# A nanobody against the iron donor protein CyaY

Target, CyaY from Rhodospirillaceae: MSLDENRFITLADQLIERIADAVEDNLETADADIQSGILTITVPGLGQYVINKHTPNREIWVSSPKSGAYHFAHRDGAWVSTRDAAVVLAPLLSAELGVAV

Starting nanobody, numbered sequentially along the chain: QVQLVESGGGLVRTGGSLRLSCAASGSTSDNPITKWYRQAPGLQREWIATILWNGRVTYASSVEGRFTGSRENEETVYLYLNNLEPEDTAVYYCEVVHMDDGESYWGQGTQVTVSS

Co-folded model of the target and the binder:
Amino acid sequence: MSLDENRFITLADQLIERIADAVEDNLETADADIQSGILTITVPGLGQYVINKHTPNREIWVSSPKSGAYHFAHRDGAWVSTRDAAVVLAPLLSAELGVAV
Amino acid sequence: QVQLVESGGGLVRTGGSLRLSCAASGSTSDNPITKWYRQAPGLQREWIATILWNGRVTYASSVEGRFTGSRENEETVYLYLNNLEPEDTAVYYCEVVHMDDGESYWGQGTQVTVSS
């Protein structure tokens, strides 16, 4: 069952802002910026992440300069890849960035 | 299959300008992300700019203020290279990422050579 649209937007926006804050707090060399609901994380020497909501599917979509694109759906308080249940958004980013997000 | 073609490279003098283009024929994504990279001989490939589907552009600090990206449409973006220096000499590549299907496509590159 998909989430209600308003609840999805609330949860996704909360996560996106938490990620941006964690990058700003924990990875001094990177820049995290949210404009028009789209988060970009610029990492010198690596490239740029793009993180956006896809509301029709109730998903968070991520482009990683390191590992490619992912679609995450909310499951039990976590955001889990729809293509590989072993991939969870926050652990993925933490591993790739080398800091807790 | 998406085919990417970079063009617009060439030989220019220091202080000169070029316009690069990245054209992605066969693209069907609603949310294409176009990224520009360059690779100088003997060096690692360097990310230099990202152009989002909505036209938002971000730049690496090494080129900010000198390079300008723009999106013509869902298939074509431009990168304007201004005030070129010899250290900007490189092969310039575009990558198009389709967030909807997770596919990434690369062009073969266009050579930019800046003479002193």

All structures and binding changes here were predicted by a computational model, not measured.

## The CDR2 loop

The first step changed L to I at binder position 52, in CDR2. The variant was predicted to bind less favorably than the incumbent, the best design so far. Both side chains rested on the target's I38 and V50, so the contacts did not explain the loss.

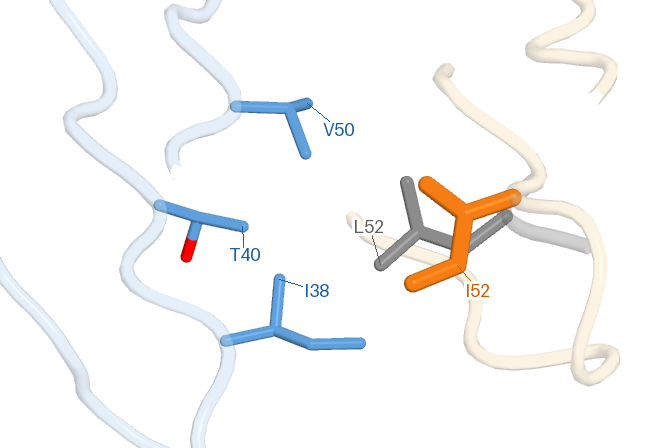
L to I at position 52, with the old side chain gray, the new one orange, and target I38, T40 and V50 blue. Here and below, any dashes link polar atoms that lie close in one sampled model; some don't hold up in repeat predictions, and the text doesn't count them.

Changing N to Y at position 54 reduced predicted target engagement. The ring leaned on target I38, which asparagine had only grazed. However, binder W53 left target V50, and binder R56 lost contacts with the target's I38 backbone and T40. The new contact may have cost more in neighboring ones than it returned.

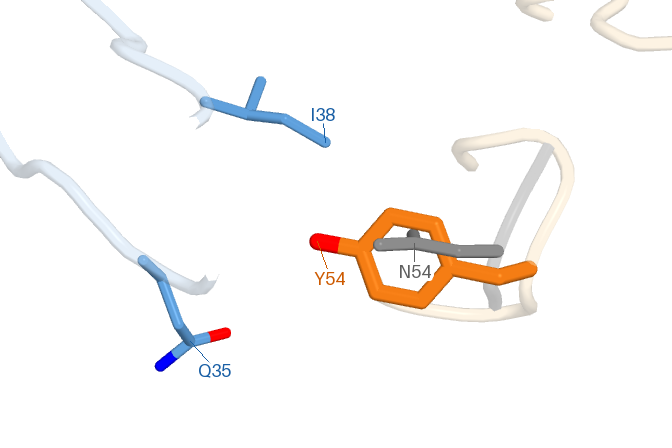
N to Y at position 54, with target Q35 and I38.

Next came R to P at position 56 with V to L at position 97, in CDR3. The variant was predicted to lose much affinity. Arginine had formed a salt bridge with target D33 and hydrogen bonds to target T40 and the I38 backbone; proline, which donates no hydrogen bonds, made no lasting contact. Binder L97 settled against target S63, but the pose shifted. Neither substitution could be blamed alone.

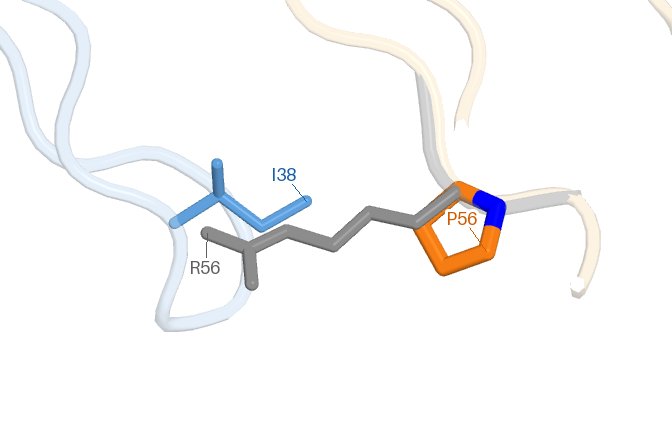
R to P at position 56 near target I38, with the old binder overlaid on the new pose.

## Around target Q48 and R83

In silico, K to R at position 35, in CDR1, left predicted affinity about the same, so lysine stayed. Arginine kept the hydrogen bond to the target's Q48 backbone, added bonds to target S63 and reached P65, while binder M99 left target V50. Either long, basic side chain seemed to serve.

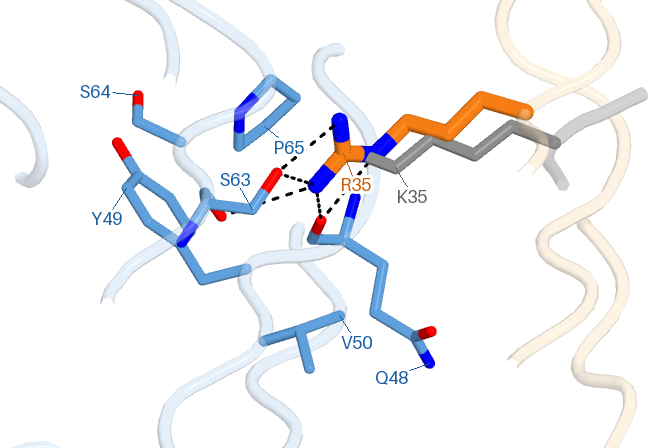
K to R at position 35, with target Q48, S63 and P65.

Taken together, D to Y at position 100 and G to D at position 102, both in CDR3, appeared binding-neutral in the model and were not kept. Like aspartate, binder Y100 lay against target W61 and hydrogen-bonded through its backbone to target R83, but the bond to H71 disappeared. Binder D102 gained contacts with target G68 and A69, while binder D101 lost its bond to R83. Gains and losses may have canceled.

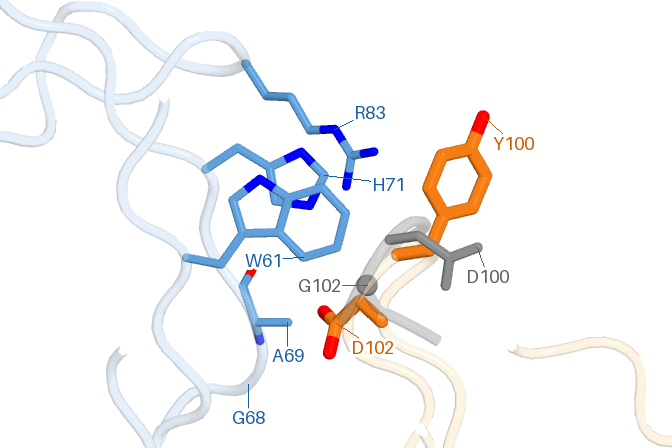
D to Y at position 100 and G to D at position 102, with target W61, A69, H71 and R83.

## The patch at target I38 and V50

With L to V at position 52, the modeled interaction was undermined. The shorter valine still touched target V50 but no longer reached I38, and binder W53 and M99 both slipped off V50. Since isoleucine had also fallen behind, branching next to the backbone may have suited this site poorly.

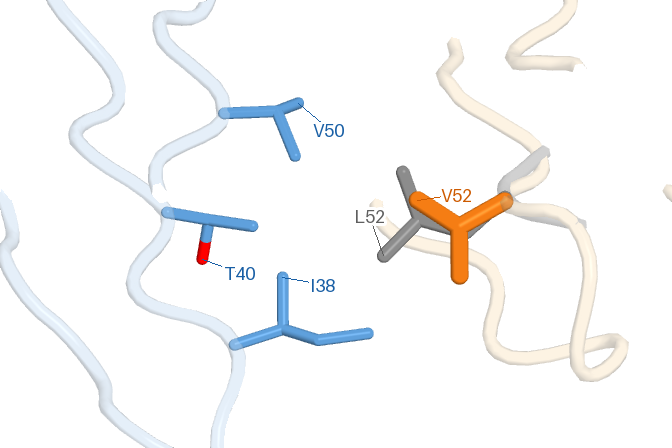
L to V at position 52, with target I38, T40 and V50.

In simulations, the variant with N to P at position 54 was predicted to bind less favorably than the incumbent. Proline made no stable target contact, and neighboring W53 came away from target I38 and V50. As with tyrosine, the cost seemed to lie in disturbing the surrounding loop.

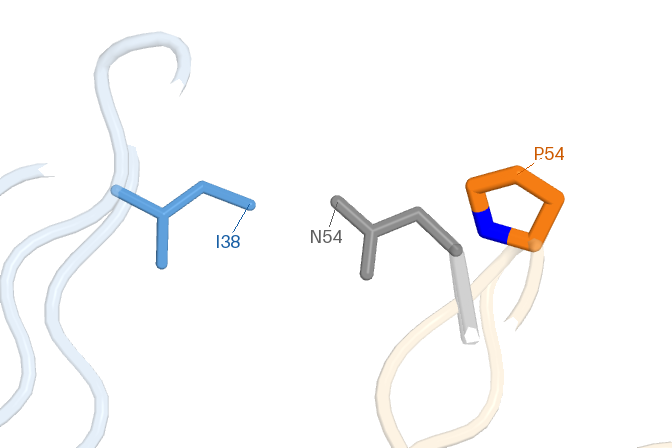
N to P at position 54, with target I38.

The next step paired I to F at position 33, in CDR1, with W to Q at position 53. Predicted engagement fell. Phenylalanine kept isoleucine's contact with target V50 and added S63, but glutamine preserved none of tryptophan's packing against target I38, V50 and N52. Losing that broad aromatic surface was a plausible cause, though the substitutions were not separated.

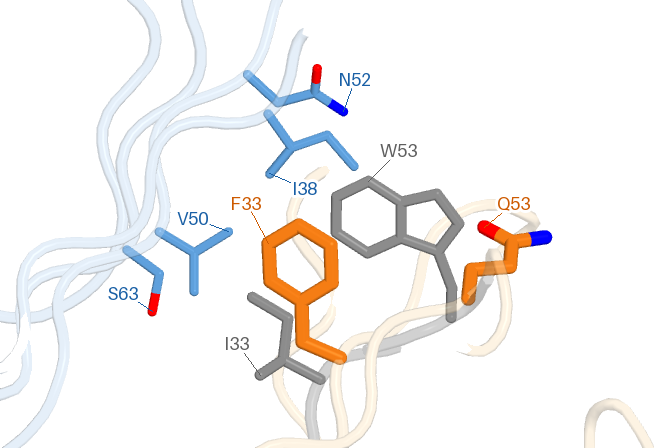
I to F at position 33 and W to Q at position 53, with target I38, V50, N52 and S63.

## The margins of CDR1 and CDR3

The variant combining P to V at position 32 with H to D at position 98 gained predicted affinity and became the incumbent. Neither position touched the target consistently, before or after. Elsewhere, binder K35 gained a hydrogen bond to target S63, while binder R56 lost contacts with the target's I38 backbone and T40. The contacts offered no clear explanation, and neither substitution could be credited alone.

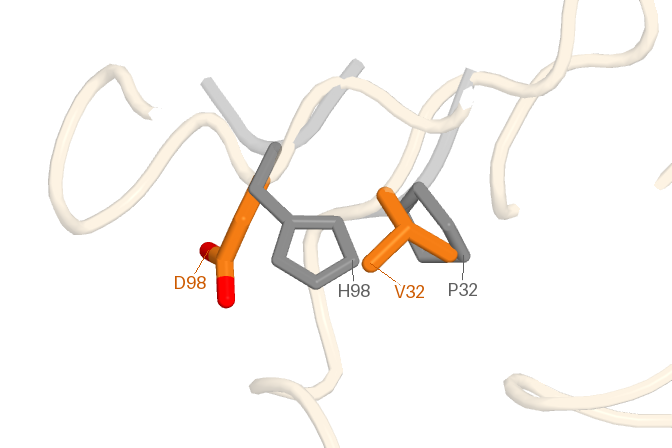
P to V at position 32 and H to D at position 98, with no target residue close enough to draw.

## The strands at target I38, T40 and V50

In silico, L to F at position 52 lowered predicted affinity sharply relative to this new incumbent. The ring kept target V50 but traded I38 for T40, and binder W53 lost target N52. A bulky, flat side chain apparently fitted poorly where leucine had bridged the target's aliphatic residues.

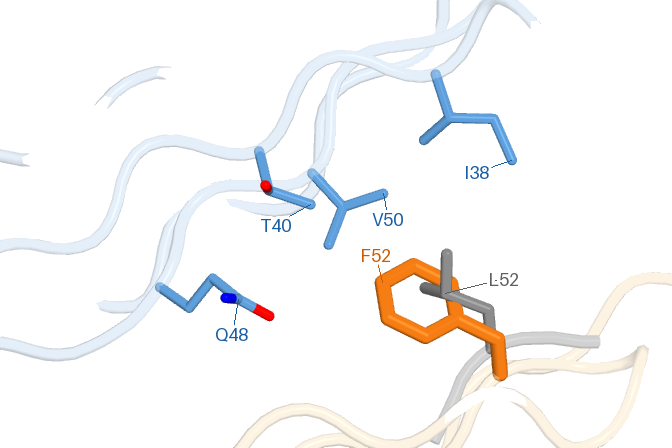
L to F at position 52, with target I38, T40, Q48 and V50.

Taken as a pair, L to M at position 52 and R to K at position 56 appeared to disfavor binding in the model. Methionine touched target V50 but not I38, which binder W53 also lost. Lysine kept arginine's contact with target Q35 and added a hydrogen bond to it. Reduced coverage of I38 may have mattered, but lysine's share remained unknown.

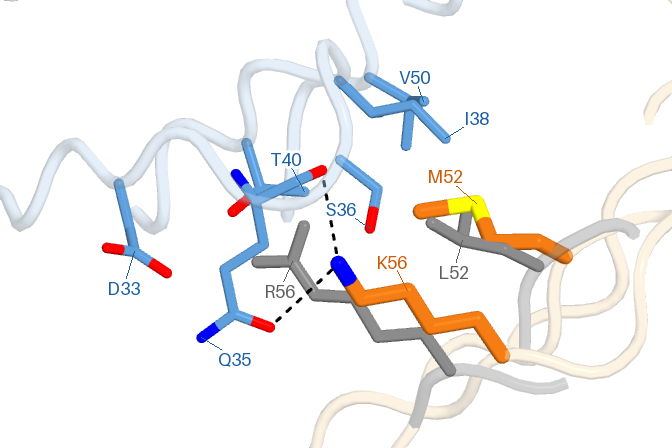
L to M at position 52 and R to K at position 56, with target Q35, I38 and V50.

With T to N at position 50, also in CDR2, and L to K at position 52, the predicted interaction was severely undermined. The model could not place the binder reliably, so new contacts could not be read. Threonine had hydrogen-bonded to target Q48, and leucine had covered target I38 and V50. Putting a charge against that nonpolar patch was probably costly, although asparagine may have contributed.

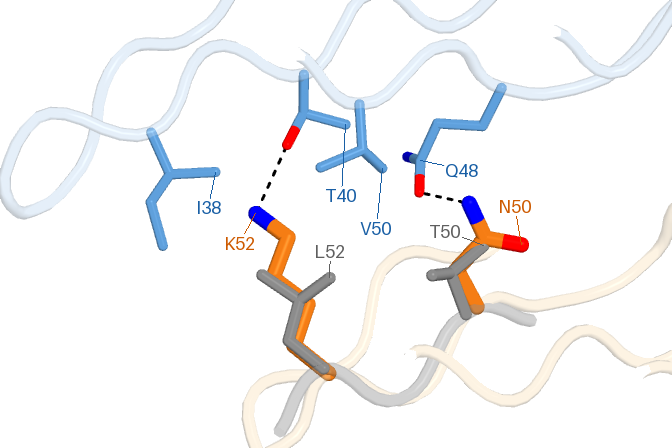
T to N at position 50 and L to K at position 52, with target I38, T40, Q48 and V50.

## CDR3 and its neighbors

In simulations, the variant with V to Y at position 97 was predicted to bind less favorably than the incumbent. Valine had only brushed target S63 and A69, whereas tyrosine pressed against target V50 and S63. The pose shifted: framework residue W47 lost target T42 and Q48, and binder L52 lost target I38. The earlier variant containing L97 had also moved, suggesting little room for bulk here.

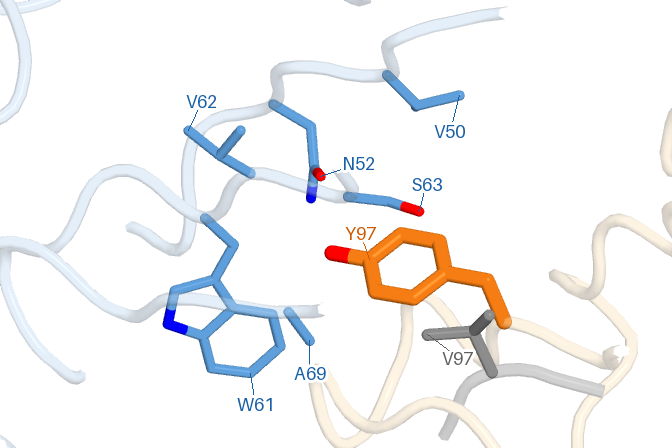
V to Y at position 97, with target V50, W61, S63 and A69.

Changing D to E at position 101, in CDR3, improved predicted engagement, and the variant became the incumbent. Both residues hydrogen-bonded to target R83 through their backbone, and binder G102 now did so too. The longer side chain may have helped by letting the loop settle differently, since no salt bridge appeared.

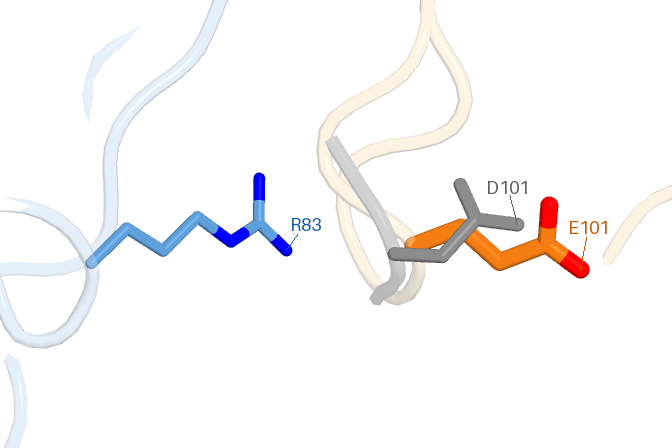
D to E at position 101, with target R83.

The variant with G to L at position 102 gained a great deal of predicted affinity and became the incumbent. Glycine had offered only its backbone bond to target R83; leucine instead nestled against target A69, Y70, H71 and R83. Binder M99 exchanged target S63 for A69, and binder D100 left target W61. Burying nonpolar surface against the target's rings and arginine stem probably outweighed the losses, something the earlier aspartate was ill suited to do.

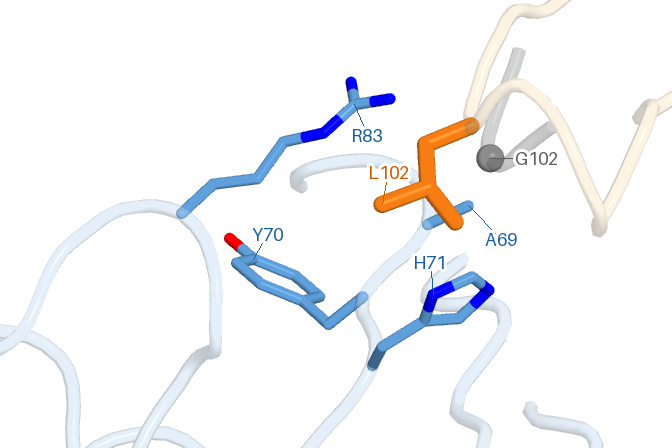
G to L at position 102, with target A69, Y70, H71 and R83.

In silico, I to S at position 33 lowered predicted affinity. Isoleucine had rested on target V50, while the small, polar serine made no persistent contact. This isolated substitution suggested that nonpolar coverage of V50 mattered.

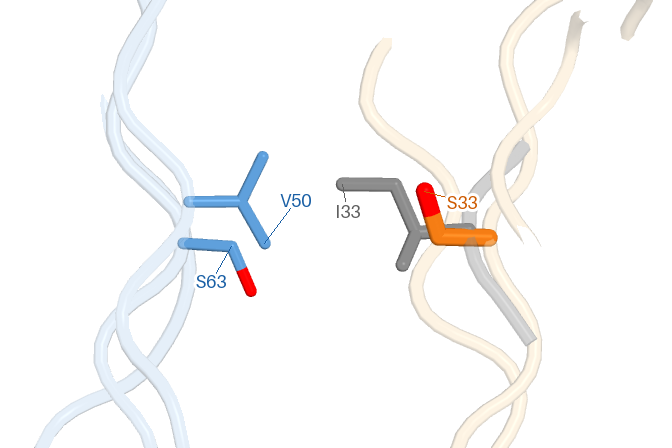
I to S at position 33, with target V50 and S63.

Taken together, V to T at position 57, in CDR2, and E to D at position 101 appeared binding-neutral in the model, so the incumbent stayed. Position 57 made no sustained target contact either way. Aspartate lost the backbone bond to target R83 and scarcely touched it. Glutamate's advantage may have faded once L102 was present, or threonine may have compensated.

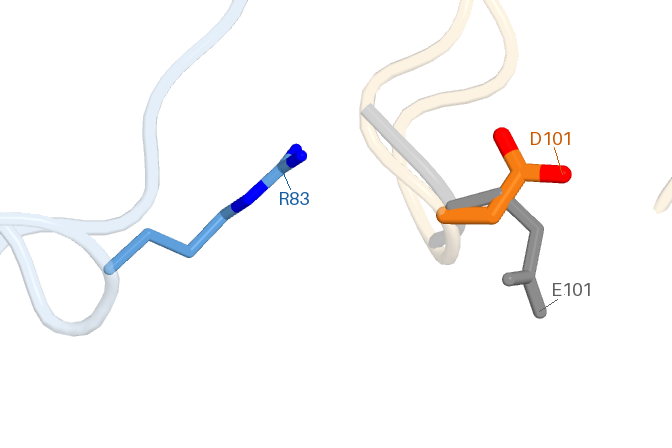
E to D at position 101, with target R83.

## What CyaY wants from a binder

The best design carried V32, D98, E101 and L102. It was predicted to bind far better than the start, with a confidently modeled interface.

Final sequence: QVQLVESGGGLVRTGGSLRLSCAASGSTSDNVITKWYRQAPGLQREWIATILWNGRVTYASSVEGRFTGSRENEETVYLYLNNLEPEDTAVYYCEVVDMDELESYWGQGTQVTVSS

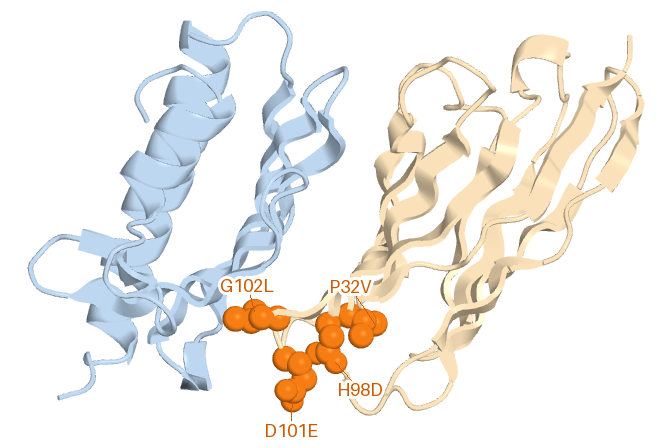
The final complex, with the target pale blue, the binder pale orange, and side chains differing from the start as orange spheres.

The predictions favored nonpolar coverage of the target's I38 and V50: leucine specifically at binder position 52, a hydrophobic residue at 33, and probably tryptophan at 53. They strongly favored leucine at 102, against target A69, Y70, H71 and R83.

Between these patches, binder K35, T50 and T58 hydrogen-bonded to target Q48, with arginine also tolerated at 35. Binder W47 and M99 supplied further packing but were never varied. Binder R56 was retained, although its contacts changed and it was never tested alone. Support for E101 depended on context, and V32 and D98 were supported only as a pair.

The predictions argued against replacing L52, putting tyrosine or proline at 54, shrinking 33 to serine, or adding bulk at 97. New contacts tended not to pay when they came with a shifted pose or poorer coverage of the target's I38 and V50.